Antibody edits against a DUF4326 domain-containing protein

The target was a DUF4326 domain-containing protein from Candidatus Chloroploca.

Target sequence: MGQHRRITVVHQRAITAQPGDHYIGRPSPLGNPFVIGRDGTRAEVIARYRTWLQTHVAAGPGNRVYDELQRLRARAHQHPLRLVCWCAPLPCHGDVIAEVLRDGMPGSK

Starting antibody Fv, with the heavy chain (HC) and light chain (LC) each numbered sequentially: VH: QVQLQQSGPELVRPGASVKMSCKASGYTFTDDWMHWVKQRPGQALEWIGMINPGVDTITLNQKFRGKATLNVDKSSNTAYMQLSSLTSEDSAVYYCARLTLDSAYWGQGTTLTVSS VL: DIQMTQSPASLSASVGETVTITCRASENVLNLVTWYQQKQGKSPQLLVYNANELAEGVPSRFSGSGSGTQFSLKINSLQPEDFGGYFCQHYSEDDTTFGGGTKLEVK

A model of the two together, with the target as the first chain:
Amino acid sequence: MGQHRRITVVHQRAITAQPGDHYIGRPSPLGNPFVIGRDGTRAEVIARYRTWLQTHVAAGPGNRVYDELQRLRARAHQHPLRLVCWCAPLPCHGDVIAEVLRDGMPGSK
Amino acid sequence: QVQLQQSGPELVRPGASVKMSCKASGYTFTDDWMHWVKQRPGQALEWIGMINPGVDTITLNQKFRGKATLNVDKSSNTAYMQLSSLTSEDSAVYYCARLTLDSAYWGQGTTLTVSS
Amino acid sequence: DIQMTQSPASLSASVGETVTITCRASENVLNLVTWYQQKQGKSPQLLVYNANELAEGVPSRFSGSGSGTQFSLKINSLQPEDFGGYFCQHYSEDDTTFGGGTKLEVK
């Protein structure tokens, strides 16, 4: 807890760009591959994203999702981190990313 | 190196359907969206849609709903696009592309000619 | 849906001149704008990403600028190989939008 700065999820339209903002929408590595409506309700899509993200974390270093999370984790130790999406303040995949960054990752230093 | 190899040119009649392919190599096929883009001669690029090969999610430009169908074959690392009910307006070069925030890899294009 | 309005549609210039091409987004897109060059008969090639980052191998006479809704591609000291087509692009969660293009011709 004391190792991490504040991590927030912000809507792309609601901010002026700042250094250190990190876009998490498509087609970034952390972009949500599931579509609300087609792949379920908002809650179902977020649950699917959680499982999808956890699978990539468990696969460890060398996959693009894990490596991007590791980069964000290192950044969050030094500065507050704003995860930029298209969906905040509604619940979204950004909330799942923030949980993973706070909780730690296997194989990270 | 990332490479996208597209199928060869197609000459078809109005009303027919055509299926074109895009074989990917040099990266993990299921990690990134595959995009499809139309370009008529002398015209701007027009985005058709994209497919995530890892989870089979498709997003299409509304203009192409009912016209374009996107699919993948993960065992051969190949993306497919089918165009239906062809008209002369469908004559164009069609590209597949792997577009990320900081890179872009385009296939060489497939020329479709729809003629009477 | 975000619209990208690119201008001018065509531009004539001489080797050695400096030119600027612009794109306007219909709403705030932060720095999520990409520029491509496209020679006749060829696939697009990446020039600039994140509004102002040069892609690998792109000469330093190219530069991108802007944020929010106004973006520019500048080409200093035009070379013969710079004539051709130029496009801006923005992507969002569900969509990808290209500008209408600029044809850069030798005068």

All structures and effects on binding described here were computed with a model, and none were measured.

1. The first variant was HC Thr57Leu, in CDR-H2. The threonine packed against target Val35 and made hydrogen bonds to target Asp39 and the backbone of target Pro33. With leucine there, the antibody was far less likely to bind, by the model, and the starting design remained the current lead. No reliable pose emerged, so the new contacts were unknown. Leucine is larger and has no hydroxyl, which probably made it a poor fit for a close, partly polar contact.

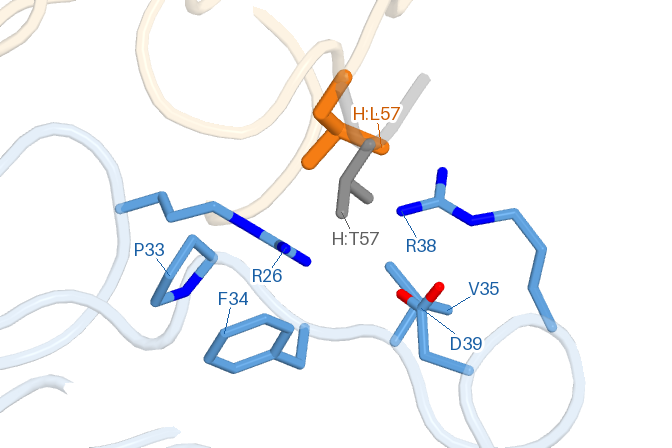
HC Thr57Leu near target Pro33, Val35 and Asp39, with the old side chain in gray, the new one in orange and target residues in blue. Throughout, dashed lines are the polar contacts of just the one model drawn; the text follows the consensus of the predictions, so the two can differ.

2. HC Thr57Glu replaced the same threonine, with its links to target Pro33, Val35 and Asp39, with a longer, acidic side chain. The modelled interaction got much weaker, and the edit was dropped. Again the model could not place the antibody with confidence. Glutamate may have been too long, and its charge would be unwelcome beside target Asp39.

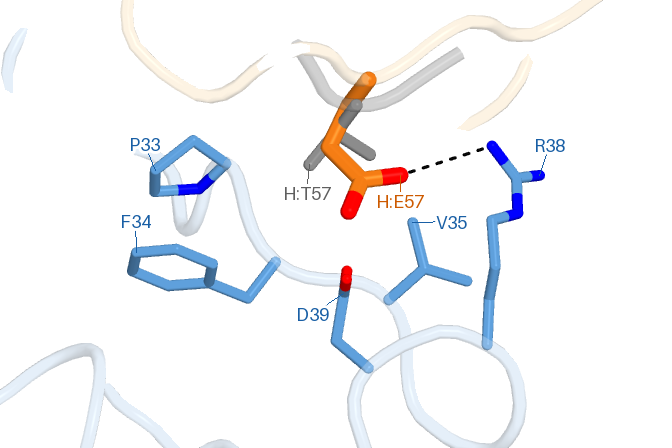
HC Thr57Glu with target Pro33, Phe34, Val35, Arg38 and Asp39.

3. HC Gly54Asp added a side chain at a CDR-H2 position that had no consistent contact with the target. This variant was more likely to bind, by the model, and became the current lead. The aspartate formed hydrogen bonds with target Trp52 and His56, while HC Asp31 came to rest against target Arg64. Tryptophan and histidine rings can donate hydrogen bonds, so the carboxylate probably made use of partners that glycine could not reach.

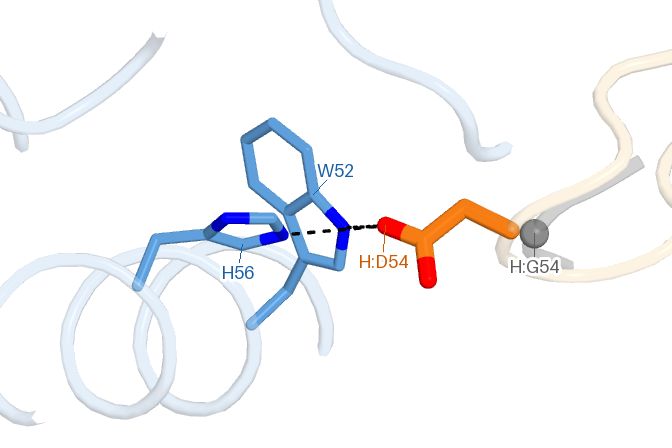
HC Gly54Asp beside target Trp52 and His56.

4. The next variant combined HC Asp32Tyr in CDR-H1 with LC Ser92Ala in CDR-L3. The aspartate had formed a salt bridge with target Arg64, and the serine had lain against target Trp86. Together the edits weakened the modelled interaction, and neither was kept. The tyrosine packed against Arg64 without pairing with its charge, and the alanine only grazed target Arg26 and Trp86. This variant alone could not show which change mattered.

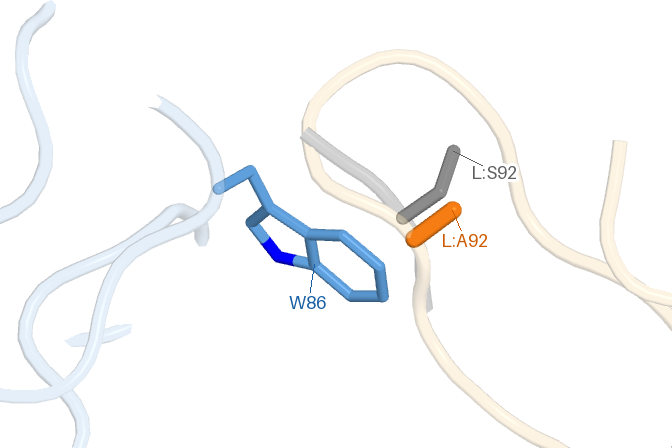
LC Ser92Ala next to target Trp86.

5. LC Tyr91Phe removed the hydroxyl from a CDR-L3 ring that rested on target Pro27. The modelled interaction got stronger, and Phe91 joined Asp54 in the current lead. The phenylalanine sat on the same proline, so the contacts did not explain the gain. One possibility is that the hydroxyl had been partly buried without a good partner, a cost that a plain aromatic ring would avoid.

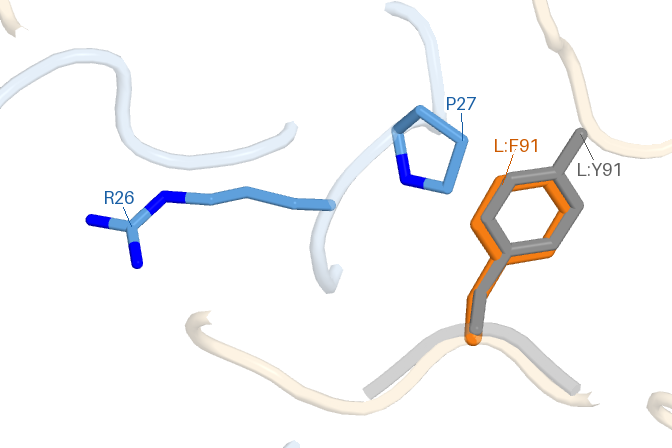
LC Tyr91Phe with target Arg26 and Pro27.

6. HC Asp32Tyr was then tried alone, again replacing the salt-bridge partner of target Arg64. By the model, binding became less likely, so the aspartate stayed. The tyrosine packed against Arg64, and HC Arg98 no longer sat close to that same positive charge. Easing this repulsion apparently did not make up for losing the salt bridge, which suggested that Arg64 was better served by an acid than by a ring.

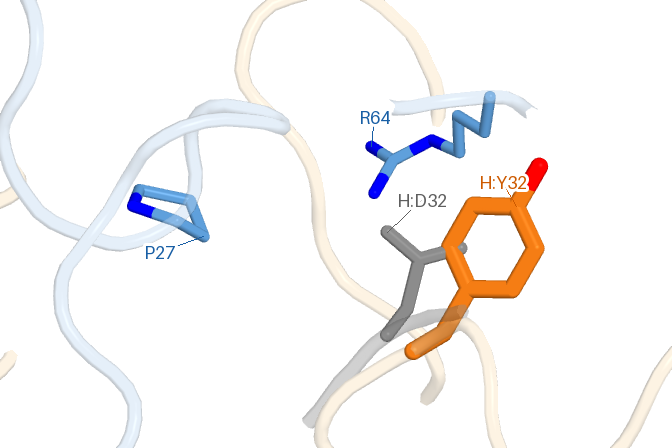
HC Asp32Tyr with target Arg64 and Pro27.

7. LC Ser92Ala was also tried alone, taking the hydroxyl off the residue that lay against target Trp86. The modelled interaction was essentially unchanged, and the current lead kept its serine. Alanine made only glancing contact with target Arg26 and Trp86, so the serine's packing seemed to contribute little. Taken with variant 6, this pointed to HC Asp32Tyr as the likely cause of the loss in variant 4.

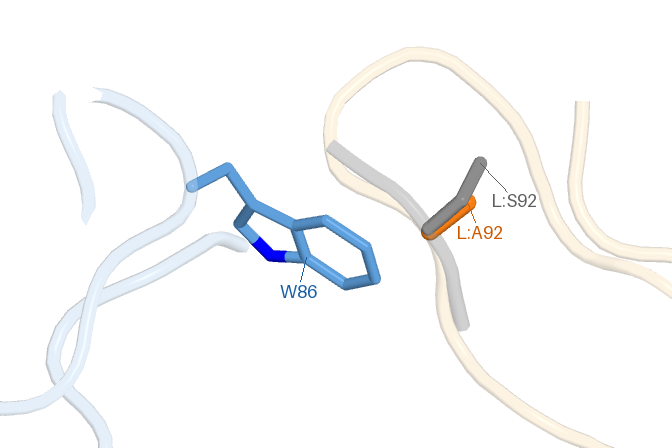
LC Ser92Ala, made alone, beside target Trp86.

8. HC Thr57Val swapped a hydroxyl for a methyl group while keeping nearly the same shape. In the current lead, the threonine packed against target Pro33 and Val35 and still hydrogen-bonded to Asp39 and the Pro33 backbone. The variant was less likely to bind, by the model, and was set aside. Valine touched target Pro33 and Phe34 but made no hydrogen bonds. Because size had hardly changed, the missing hydroxyl was the most plausible cause.

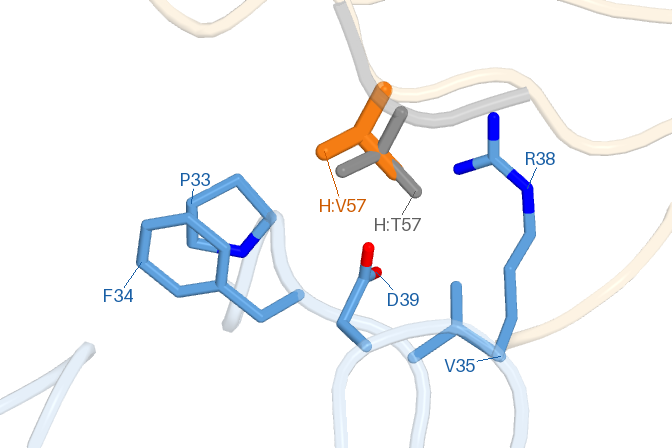
HC Thr57Val among target Pro33, Phe34, Val35 and Asp39.

9. HC Leu99Lys in CDR-H3 was paired with LC Phe91Asn. The leucine had only brushed target Pro27, whereas the phenylalanine had packed against it. A weaker modelled interaction followed, and the current lead stood. Lysine likewise barely reached Pro27, asparagine made only faint contact with target Arg26, Pro27 and Trp86, and LC Asn28 lost its hydrogen bond to the backbone of target Ile15. Both edits put polar groups in place of hydrophobic ones near the proline, so either could have contributed.

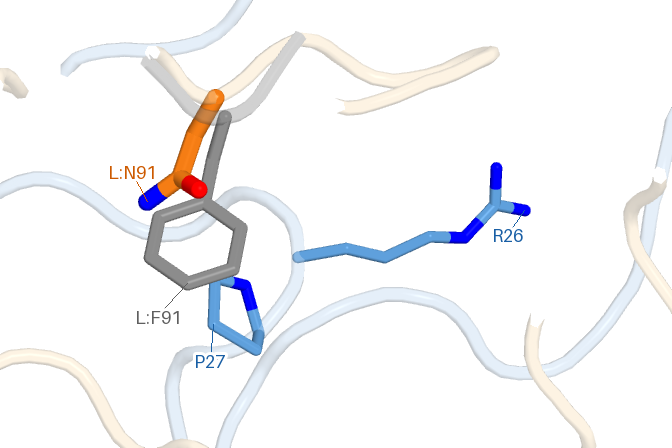
LC Phe91Asn near target Arg26 and Pro27.

10. HC Thr57Asn put an amide in place of the threonine that packed on target Pro33 and Val35 and hydrogen-bonded to Asp39 and the Pro33 backbone. The model rated this variant less likely to bind, and it was not kept. Asparagine preserved the hydrogen bonds but lost the packing. Hydrogen bonding alone therefore seemed insufficient here, and the side chain probably also needed to be compact enough to sit snugly against the proline.

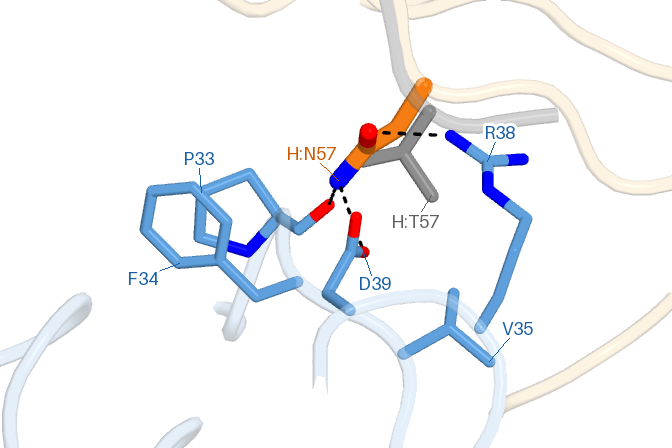
HC Thr57Asn with target Pro33, Val35 and Asp39.

11. LC Leu30Tyr enlarged a CDR-L1 residue that lay against target Gln12, Ile15, Ala17 and Val84. The antibody was about as likely to bind as before, by the model, and leucine was retained. Tyrosine covered the same patch, hydrogen-bonded to target Asp21 and used its backbone to bond with Gln12. However, LC Asn28 lost its hydrogen bond to the Ile15 backbone, so gains and losses may have cancelled.

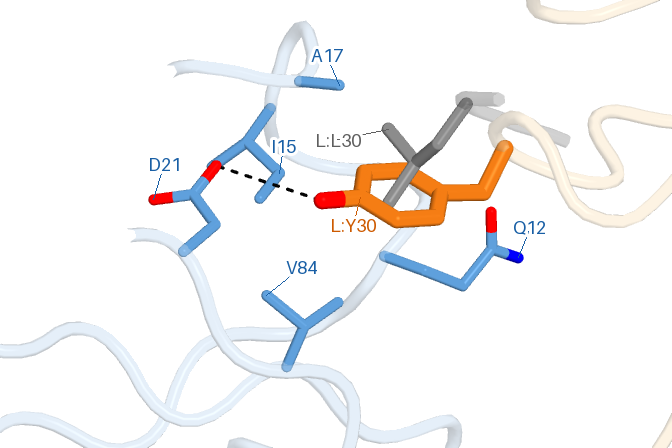
LC Leu30Tyr with target Gln12, Ile15, Ala17, Asp21 and Val84.

12. HC Asp54Tyr placed an aromatic ring where the aspartate had hydrogen-bonded to target Trp52 and His56. The modelled interaction weakened sharply, and Asp54 stayed. Tyrosine packed against those residues without bonding to them. Elsewhere, HC Asp32 gained packing on target Arg64, but HC Thr57 lost its hydrogen bond to target Asp39. The bulky ring probably both gave up useful polar contacts and nudged CDR-H2 out of position.

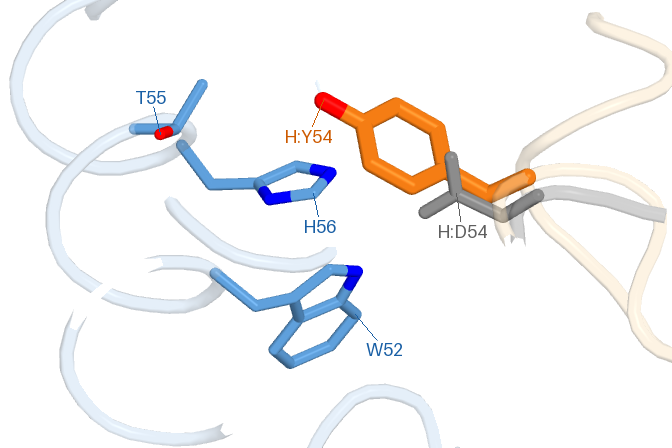
HC Asp54Tyr beside target Trp52, Thr55 and His56.

13. LC Leu32Val shortened a CDR-L1 side chain that rested against target Tyr23. This made binding less likely, by the model, and the edit was discarded. Valine still reached Tyr23, and the backbone of LC Val29 gained a hydrogen bond to target Gln12. On the other chain, HC Thr57 lost its bond to target Asp39 and HC Leu101 came off target Pro27. The shorter side chain may have let the antibody settle at a less favorable angle.

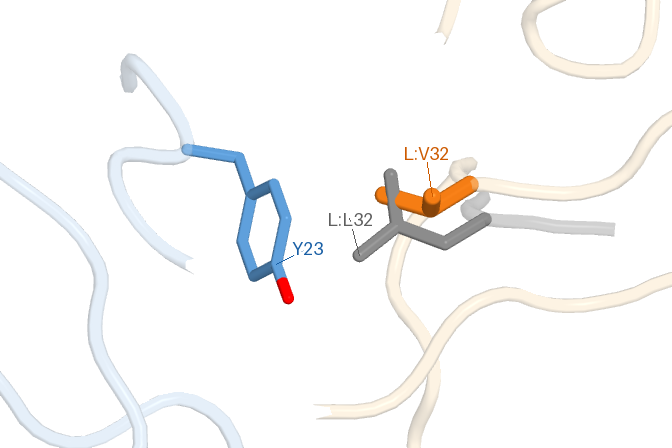
LC Leu32Val against target Tyr23.

14. HC Leu99Asp introduced an acid at the CDR-H3 position that only grazed target Pro27. The variant was far less likely to bind, by the model, leaving the current lead in place. Aspartate hardly touched the proline either, but other contacts shifted. HC His35 met Pro27 and LC Glu93 gained contacts with target Tyr23 and Gly25, while HC Leu101 left Pro27 and HC Thr57 lost its Pro33 packing and Asp39 bond. Leucine may have supported the loop from within, a role poorly suited to a charged residue, which would also fit the lysine in variant 9.

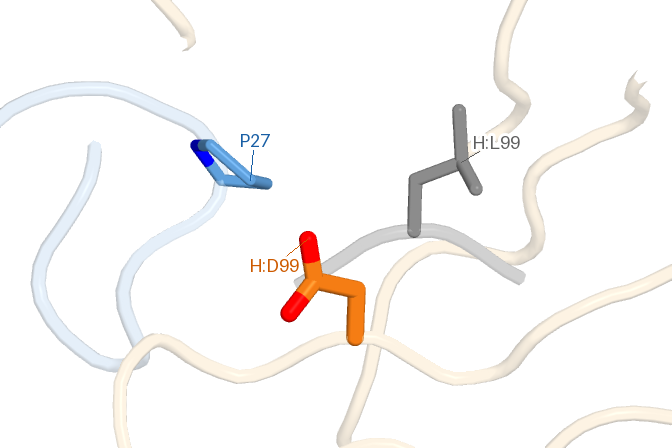
HC Leu99Asp near target Pro27.

15. HC Asn52Leu and HC Thr57Ser were made together in CDR-H2. The asparagine had barely met target Pro33, while the threonine had packed on Pro33 and Val35 and hydrogen-bonded to Asp39 and the Pro33 backbone. The modelled interaction grew stronger, and this variant became the current lead. Leucine packed against Pro33. Serine kept the packing and backbone bond at that proline, left Val35, and bonded to target Arg38 in place of Asp39. Farther away, LC Glu93 gained contact with target Gly25, while HC Leu101 left Pro27 and LC Ser92 left Trp86. Better hydrophobic cover of Pro33 alongside a small hydroxyl was a plausible explanation, but neither edit was tested alone.

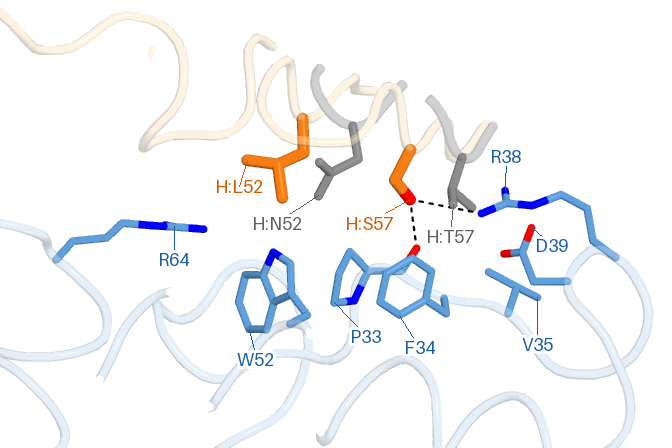
HC Asn52Leu and HC Thr57Ser with target Pro33, Phe34, Val35, Arg38 and Asp39.

The best design overall was variant 15, carrying HC Asn52Leu, HC Gly54Asp, HC Thr57Ser and LC Tyr91Phe. It had a confidently predicted interface and was far more likely to bind than the starting antibody, by the model.

Final sequence: VH: QVQLQQSGPELVRPGASVKMSCKASGYTFTDDWMHWVKQRPGQALEWIGMILPDVDSITLNQKFRGKATLNVDKSSNTAYMQLSSLTSEDSAVYYCARLTLDSAYWGQGTTLTVSS VL: DIQMTQSPASLSASVGETVTITCRASENVLNLVTWYQQKQGKSPQLLVYNANELAEGVPSRFSGSGSGTQFSLKINSLQPEDFGGYFCQHFSEDDTTFGGGTKLEVK

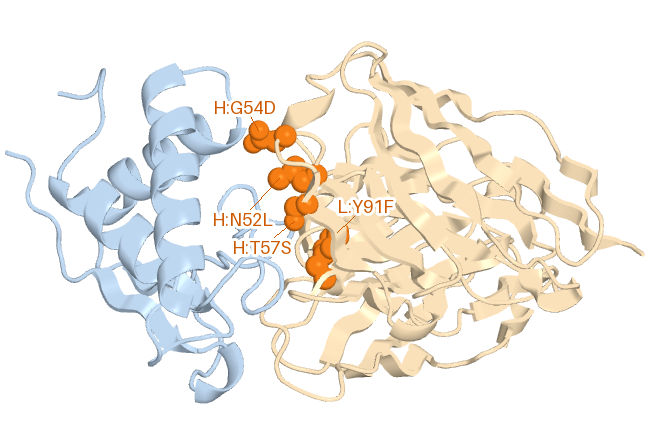
The final complex, with the target in pale blue, the antibody in pale orange and side chains that differ from the start as orange spheres.

Against this target, the predictions favored hydrophobic cover for the loop prolines: phenylalanine at LC 91 on target Pro27, with HC Trp33, Leu52 and Val55 around target Pro33. They favored aspartate at HC 54 for target Trp52 and His56, aspartate at HC 32 for target Arg64, and leucine at LC 32 against target Tyr23. HC 57 did best with a small hydroxyl side chain, either threonine or, together with Leu52, serine. The final model also paired LC Glu27 with target Arg13 and LC Asp94 with target Arg26, though those positions were never varied.

LC 30 tolerated tyrosine and LC 92 tolerated alanine, with no predicted gain. The changes to avoid, by the model, were larger or purely hydrophobic residues at HC 57, tyrosine in place of the aspartates at HC 32 and 54, shortening LC 32 to valine, and a charge, especially an acid, at HC 99.